The binder covers a mostly helical face of the STAS (sulfate transporter/antisigma-factor antagonist) protein from Chromatiaceae. Leucines, isoleucines and alanines make up much of this surface, together with several serines, a phenylalanine and an aspartate in loops, and an arginine and a lysine along one helix.

Target sequence: MIFHIEPQQKGHFRIVGELTFNTVPEVAEKGLALFNEAGADLRIDLREVSRTDSAGLALLIAWLRYAKKENKSLQFLNIPAQMLAIAQISSLDQILPLGEEQALDQPPLALGQDKKLTSPSNS

The starting design, a 69-residue minibinder: MKEIKEKFEKHLEELEEQGIVSYENDEEKEYAVFKLLQILFNKKNLTKEDKEILEYIRIYMVRRYLGLN

In silico complex, binder last:
């Protein structure tokens, strides 16, 4: 499989594999089907995108238009360096809601650090 | 602004004539614009015209995202 979309938790999805001109049309269709059922807050993790080109940006822009139309919030996490570089030469990074947080899979170490210092149980 | 738009449209037409892109609607045109972006990204040295086209691509995409004017 060249790509797949892994639901992580409600509204959070991980894109795995290739986002290129050959794959993006299908990724877009499958993503919209999942997003329609996901509620008002979407977080899309791009950490596992293995190969991409400017079509990856086309995908992100299309999903932003979808989210705006449907009154959903949307954030893209962990954008691959190559995709960011392509966005930056045209300043498209200025319109993308990019995040750097690892909200989808919090490691036990991060939870332990929060517990010692900033965890939800630290009162 | 009109001059940059005309250069942008000329580049898209050249790609279409070369068979690199084909578009009949706004979604396909957007994909063609991203193919142009990819070509420019891959160039070793960007000309002044290339940089103008990149700026117009941003304007085009902002219009597409914010209101499709």
């Amino acid at each position: 499989m060249i790509f797949h979309i892994e639901p992580q938790q409600k509204g959070h999805f991980r894109i795995v594999g290739e986002l290129t001109f050959n794959t993006v049309p299908e990724v877009a269709e499958k993503g919209l089907a999942l997003f329609n059922e996901a509620g008002a807050d979407l977080r899309i993790d791009l950490r596992e995108v293995s190969r991409t080109d400017s079509a990856g940006l086309a995908l992100l822009i299309a999903w932003l238009r979808y989210a705006k139309k449907e009154n959903k919030s949307l954030q893209f996490l962990n954008i691959p360096a190559q995709m960011l570089a392509i966005a930056q030469i045209s300043s498209l990074d200025q319109i993308l809601p990019l995040g750097e947080e690892q909200a989808l899979d919090q490691p036990p170490l991060a939870l332990g650090q929060d517990k010692k210092l900033t965890s939800p149980s630290n009162s | 602004m009109k001059e940059i738009k005309e250069k942008f449209e000329k580049h898209l037409e050249e790609l279409e004539e070369q068979g690199i892109v084909s578009y009949e609607n706004d979604e396909e045109k957007e994909y063609a614009v991203f193919k142009l972006l990819q070509i420019l990204f891959n160039k070793k040295n960007l000309t002044k015209e290339d940089k103008e086209i990149l700026e117009y691509i941003r304007i085009y995409m902002v219009r597409r995202y914010l209101g499709l004017n």

The binder meets the target with its second and third helices, and the starting design serves as the current lead unless a variant outranks it. All structures and binding outcomes here come from computer modelling, not measurement.

## Trial 1: F41L

If you make F41L, predicted binding goes down. Phe41, on binder helix 2, rests against the target's Ala85, Ile86 and Ile89. The leucine variant cannot be placed reliably, but its smaller side chain probably covers less of that nonpolar patch. Phe41 stays.

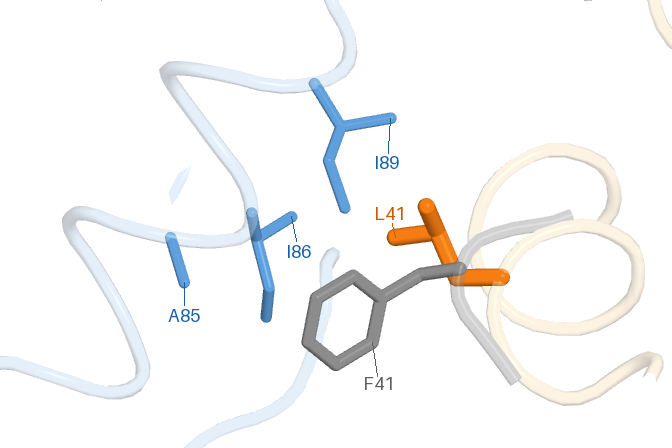
F41L beside target Ala85, Ile86 and Ile89, with the old side chain gray, the new one orange and target residues blue. Only one of the repeated predictions is pictured each time, with dashes for its possible hydrogen bonds; a bond that most other predictions lack is treated as absent in the text.

## Trial 2: L37A

The L37A variant is expected to lose a great deal of affinity. Leu37, a turn earlier on binder helix 2, contacts target Ser54, Ile86 and Ile89, bridging two helices. No dependable pose emerges with alanine, which is presumably too short for that span, so leucine remains.

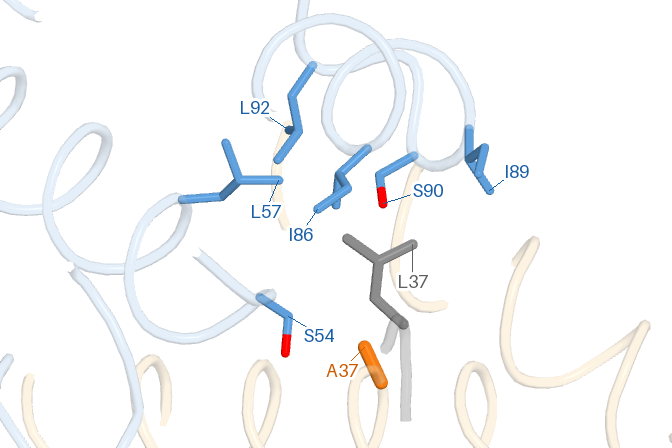
L37A among target Ser54, Leu57, Ile86 and Ile89.

## Trial 3: Y65E

With Y65E, modelled target engagement is sharply reduced. Tyr65, on binder helix 3, lies against target Leu64 and Arg65. Glutamate could in principle pair with that arginine, yet the variant has no convincing placement. The ring's packing seems worth more than a possible salt bridge, and tyrosine is kept.

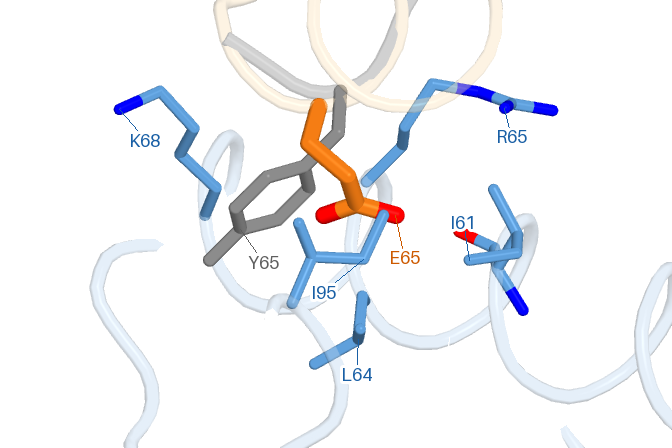
Y65E, overlaid on the earlier design's pose, near target Leu64, Arg65 and Lys68.

## Trial 4: L54K

Given L54K, predicted binding drops steeply. Leu54 of binder helix 3 makes a hydrophobic contact with target Ile89. The variant's geometry is uncertain, but a charged amine is likely a poor partner for isoleucine. The mutation is set aside.

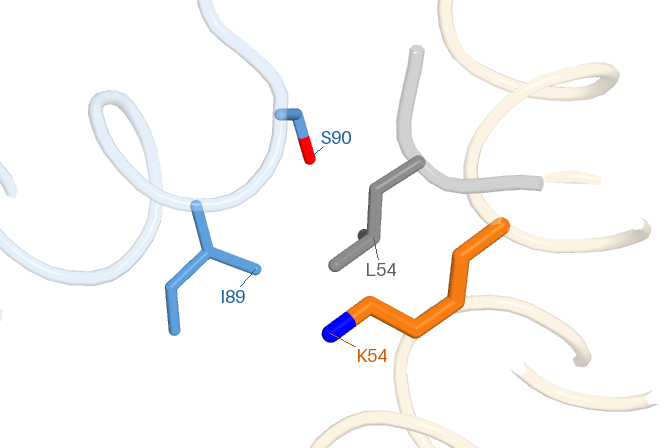
L54K next to target Ile89 and Ser90.

## Trial 5: L54Y

Computed binding by the L54Y variant trails that of the current lead by a wide margin. Again no trustworthy arrangement replaces the leucine's contact with target Ile89. Since tyrosine is uncharged, size, shape or polarity may matter here too. The binder keeps Leu54.

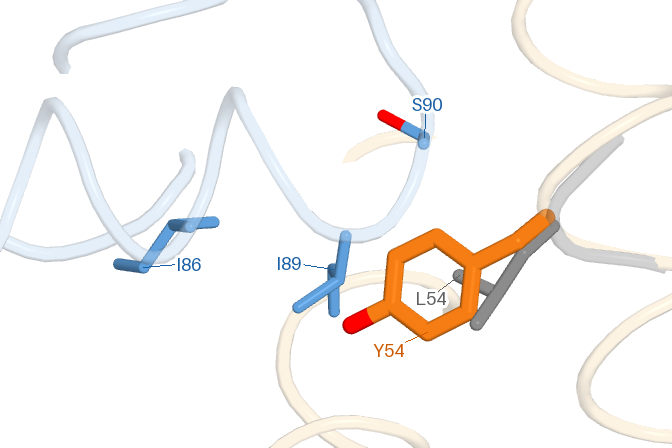
L54Y, superposed on the earlier pose, with target Ile86, Ile89 and Ser90.

## Trial 6: M61W

Make M61W, and predicted binding goes down markedly. Met61, on binder helix 3, leans on target Leu92. The tryptophan complex is poorly defined, perhaps because a rigid indole cannot fit where a flexible methionine does. Methionine is retained.

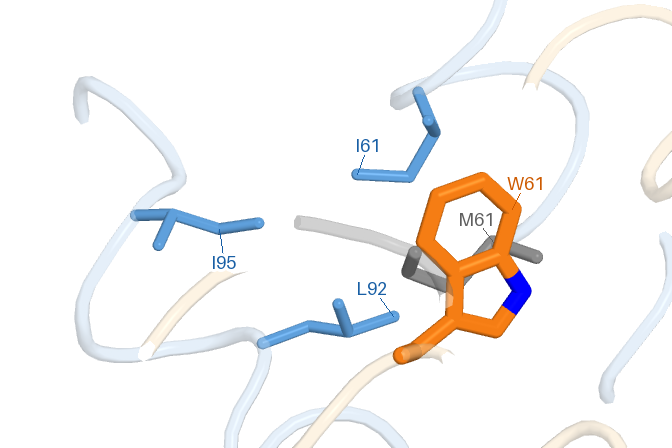
M61W facing target Ile61, Leu92 and Ile95.

## Trial 7: F34D

The F34D variant is predicted to lose affinity heavily. Phe34, on binder helix 2, touches target Ser54, Leu57, Ala58 and Leu92, while its backbone hydrogen-bonds to Ser54. Aspartate yields no reliable pose, plausibly because burying a carboxylate in these largely nonpolar surroundings is costly. It is not adopted.

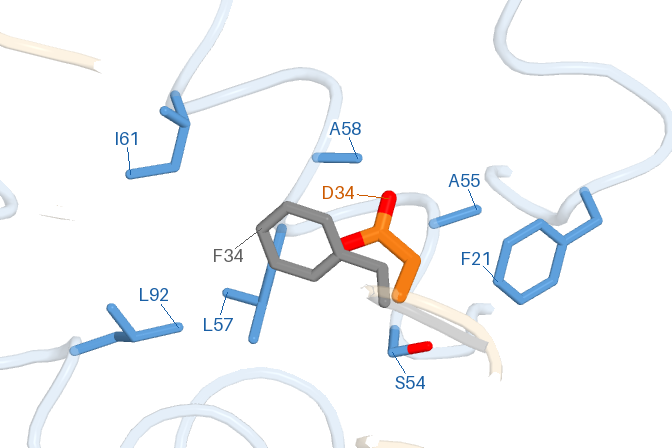
F34D, laid onto the earlier pose, amid target Ser54, Leu57, Ala58 and Leu92.

## Trial 8: Q38V

Q38V severely reduces modelled engagement. Gln38, on binder helix 2, sits against target Asp53 and Ser54 and hydrogen-bonds to the serine's backbone and side chain. Valine's placement is unresolved, but its side chain can make neither bond, which likely explains the loss. Glutamine stays.

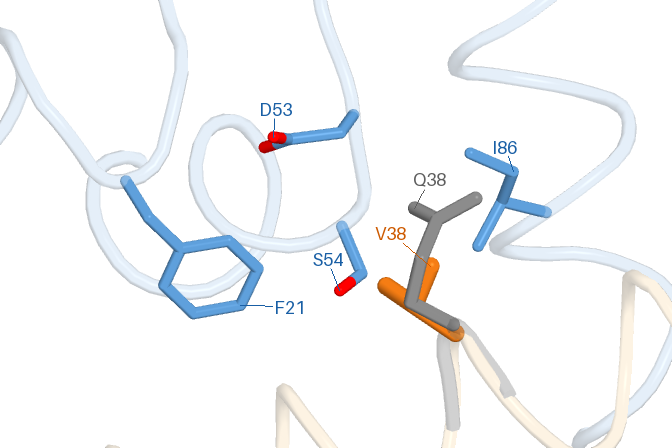
Q38V, overlaid on the earlier pose, near target Phe21, Asp53 and Ser54.

## Trial 9: F34A

Given F34A, predicted binding rises greatly. Binder Ala34 preserves the backbone hydrogen bond to target Ser54 and sits against Ser54 and Phe21, giving up Leu57, Ala58 and Leu92. Elsewhere, binder Leu66 now reaches target Lys68, and binder Gln38 loses contact with target Asp53.

My reading is that the position suits a small, uncharged residue: phenylalanine may crowd the interface, and alanine would relieve that without aspartate's charge. F34A becomes the current lead.

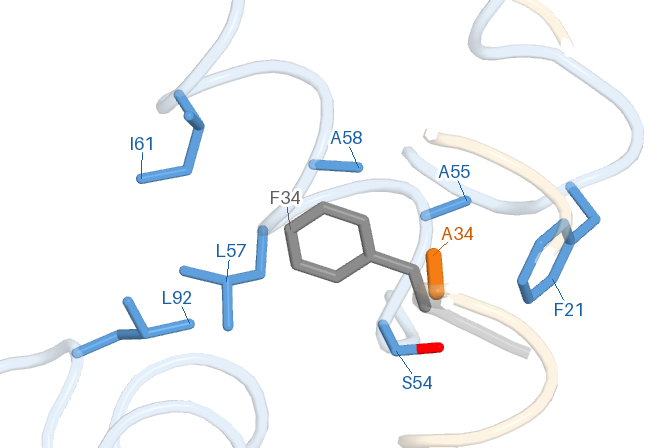
F34A surrounded by target Phe21, Ser54, Leu57, Ala58 and Leu92.

## Trial 10: R58Y

Computed binding by the R58Y variant falls far short of the current lead's. Arg58, on binder helix 3, lies along target Ser91 and Leu92. Tyrosine gives no well-defined complex; its stiff ring may be unable to follow that surface as arginine's chain does. Arginine remains.

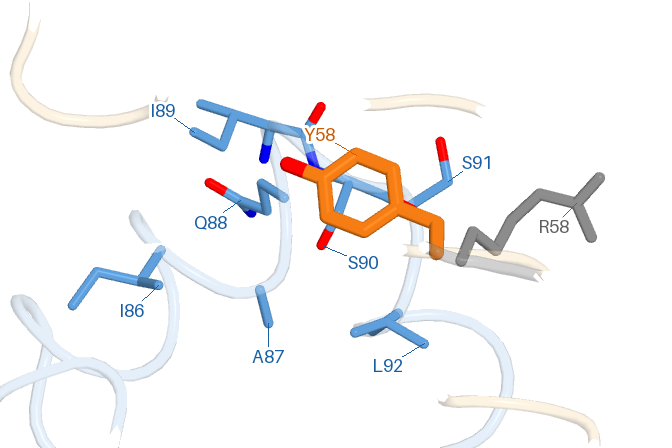
R58Y, superposed on the earlier pose, beside target Ile89, Ser90, Ser91 and Leu92.

## Trial 11: E30L

If you make E30L, predicted binding goes up. Glu30, on binder helix 2, forms a salt bridge with target Arg65, whereas leucine settles onto target Ala58 and Ala62. Binder Met61 also picks up target Ile61, while binder Tyr31 loses target Pro25. Covering the two alanines appears to outweigh the ion pair. E30L joins F34A in the current lead.

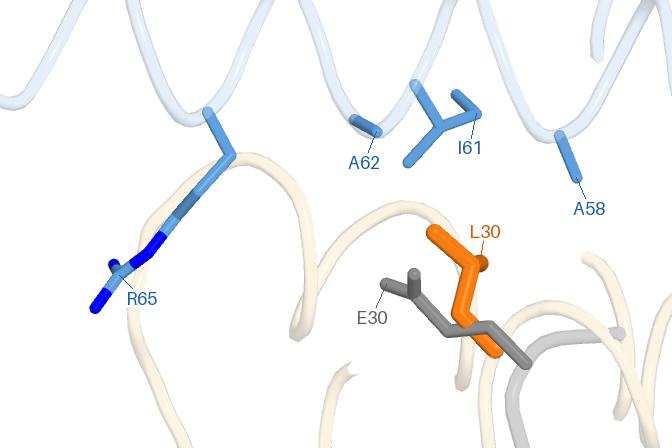
E30L opposite target Ala58, Ile61, Ala62 and Arg65.

## Trial 12: R64Y

The R64Y variant is expected to gain affinity. Arg64, on binder helix 3, touches target Ile61 but holds its positive charge close to target Arg65. Tyrosine contacts target Ile61, Ala62 and Arg65, with a backbone hydrogen bond to that arginine. Binder Asn69 gains a hydrogen bond to the same residue, and binder Tyr31 meets target Ala55. Less repulsion and broader packing probably both contribute. R64Y is carried forward.

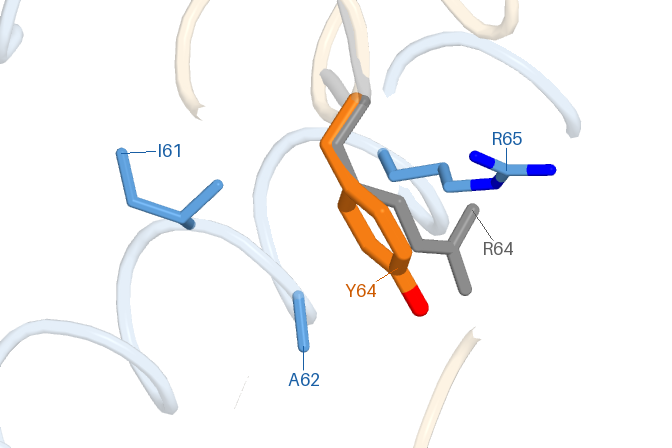
R64Y against target Ile61, Ala62 and Arg65.

## Trial 13: K35E

With K35E, modelled engagement is comparable to the current lead's. At this position on binder helix 2, lysine and glutamate both rest on target Phe21, suggesting that the contact depends on their methylene groups more than their charge. Lys35 is kept.

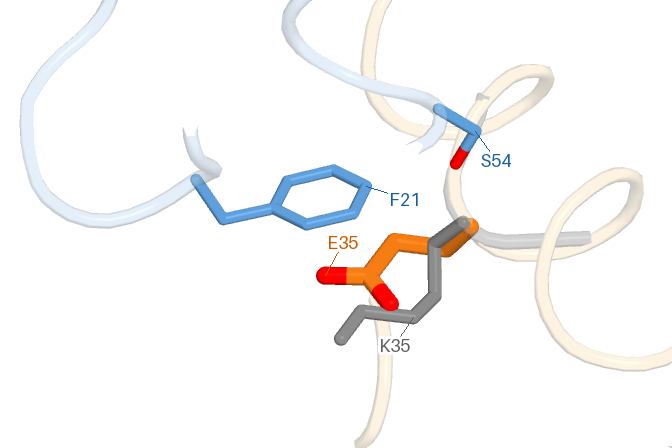
K35E near target Phe21 and Ser54.

## Trial 14: L54E

Given L54E, predicted binding drops sharply. Where binder Leu54 sits against target Ile89, glutamate only grazes it. Taken with the lysine and tyrosine results, this suggests the site prefers a nonpolar, aliphatic side chain. Leucine stays.

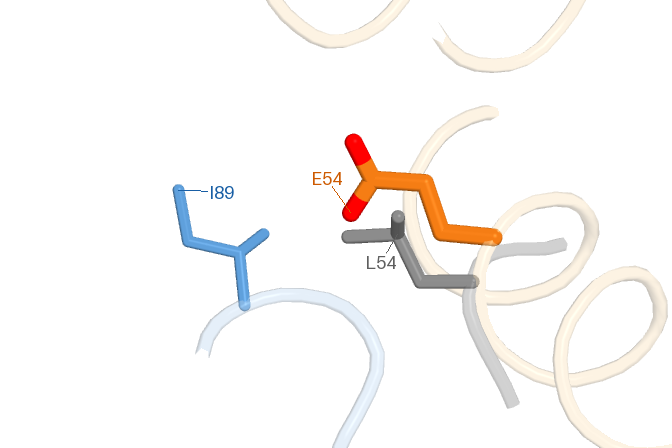
L54E beside target Ile89.

## Trial 15: Q38E

Computed binding by the Q38E variant resembles that of the current lead. Binder Glu38 keeps glutamine's hydrogen bonds to target Ser54, adds one through its own backbone, and touches target Phe21 and Asp53. However, its charge lies near that aspartate, and binder Ala34 loses its backbone bond to the serine. Gains and costs may cancel, and Gln38 is retained.

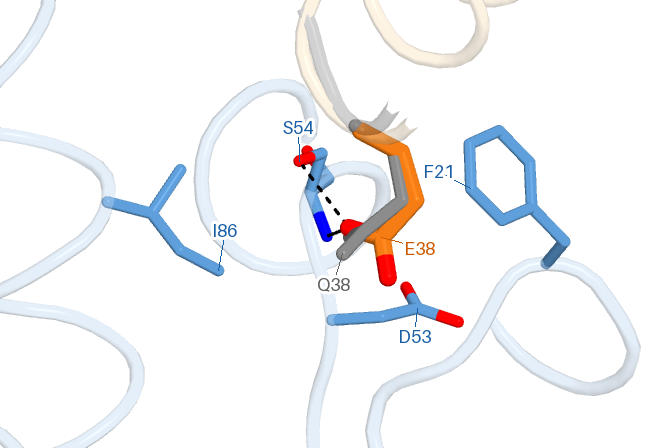
Q38E among target Phe21, Asp53 and Ser54.

## Trial 16: E6K

Make E6K, and predicted binding stays about level. Position 6 is on binder helix 1, where neither glutamate nor lysine makes a lasting contact with the target, so the charge reversal presumably goes unfelt. The current lead is unchanged.

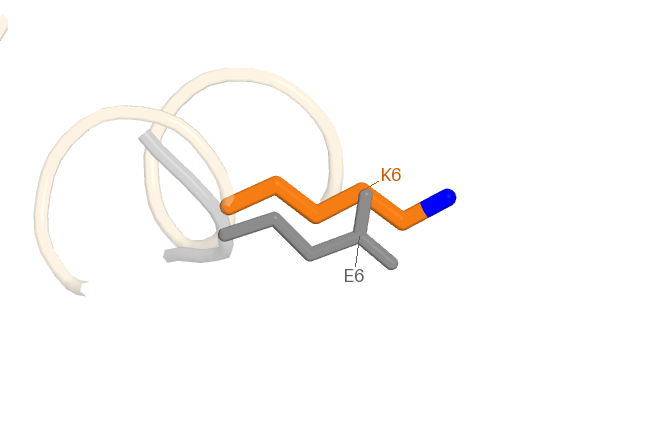
E6K on the binder, with no target residue near enough to be drawn.

## The best design and what the target favors

The best design overall is F34A/E30L/R64Y, with a confidently modelled interface and predicted binding far above that of the start.

Final sequence: MKEIKEKFEKHLEELEEQGIVSYENDEEKLYAVAKLLQILFNKKNLTKEDKEILEYIRIYMVRYYLGLN

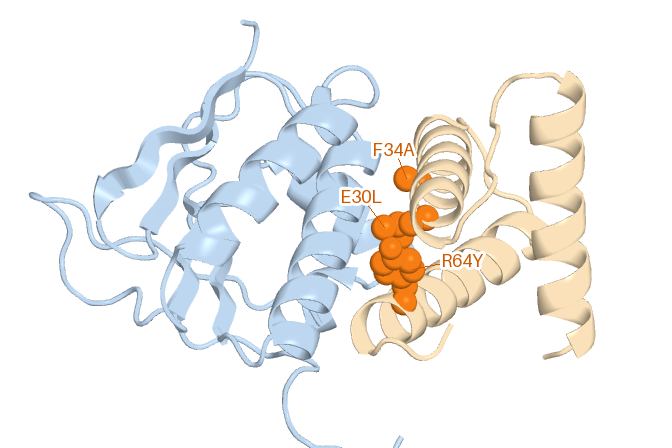
The final complex, with the target pale blue, the binder pale orange and the E30L, F34A and R64Y side chains as orange spheres.

The predictions favor a closely fitted, largely nonpolar binder face. Binder Leu37, Phe41 and Leu54 cover the patch around target Ile89, while the flexible Arg58 and Met61 of the binder lie over target Leu92. Beside target Ser54, the preference is for a small, uncharged residue at binder position 34 and a hydrogen-bonding glutamine or glutamate at 38. Along the target helix running through Ala58, Ala62 and Arg65, leucine at binder position 30 and tyrosines at 64 and 65 fare better than the charged alternatives tried.

The predictions argue against shrinking binder residues 37 or 41, placing bulky rings at 34, 54, 58 or 61, putting charge at 54 or an acid at 34 or 65, and removing the hydrogen bonds at 38. Charge reversal at 6 or 35 is expected to make little difference.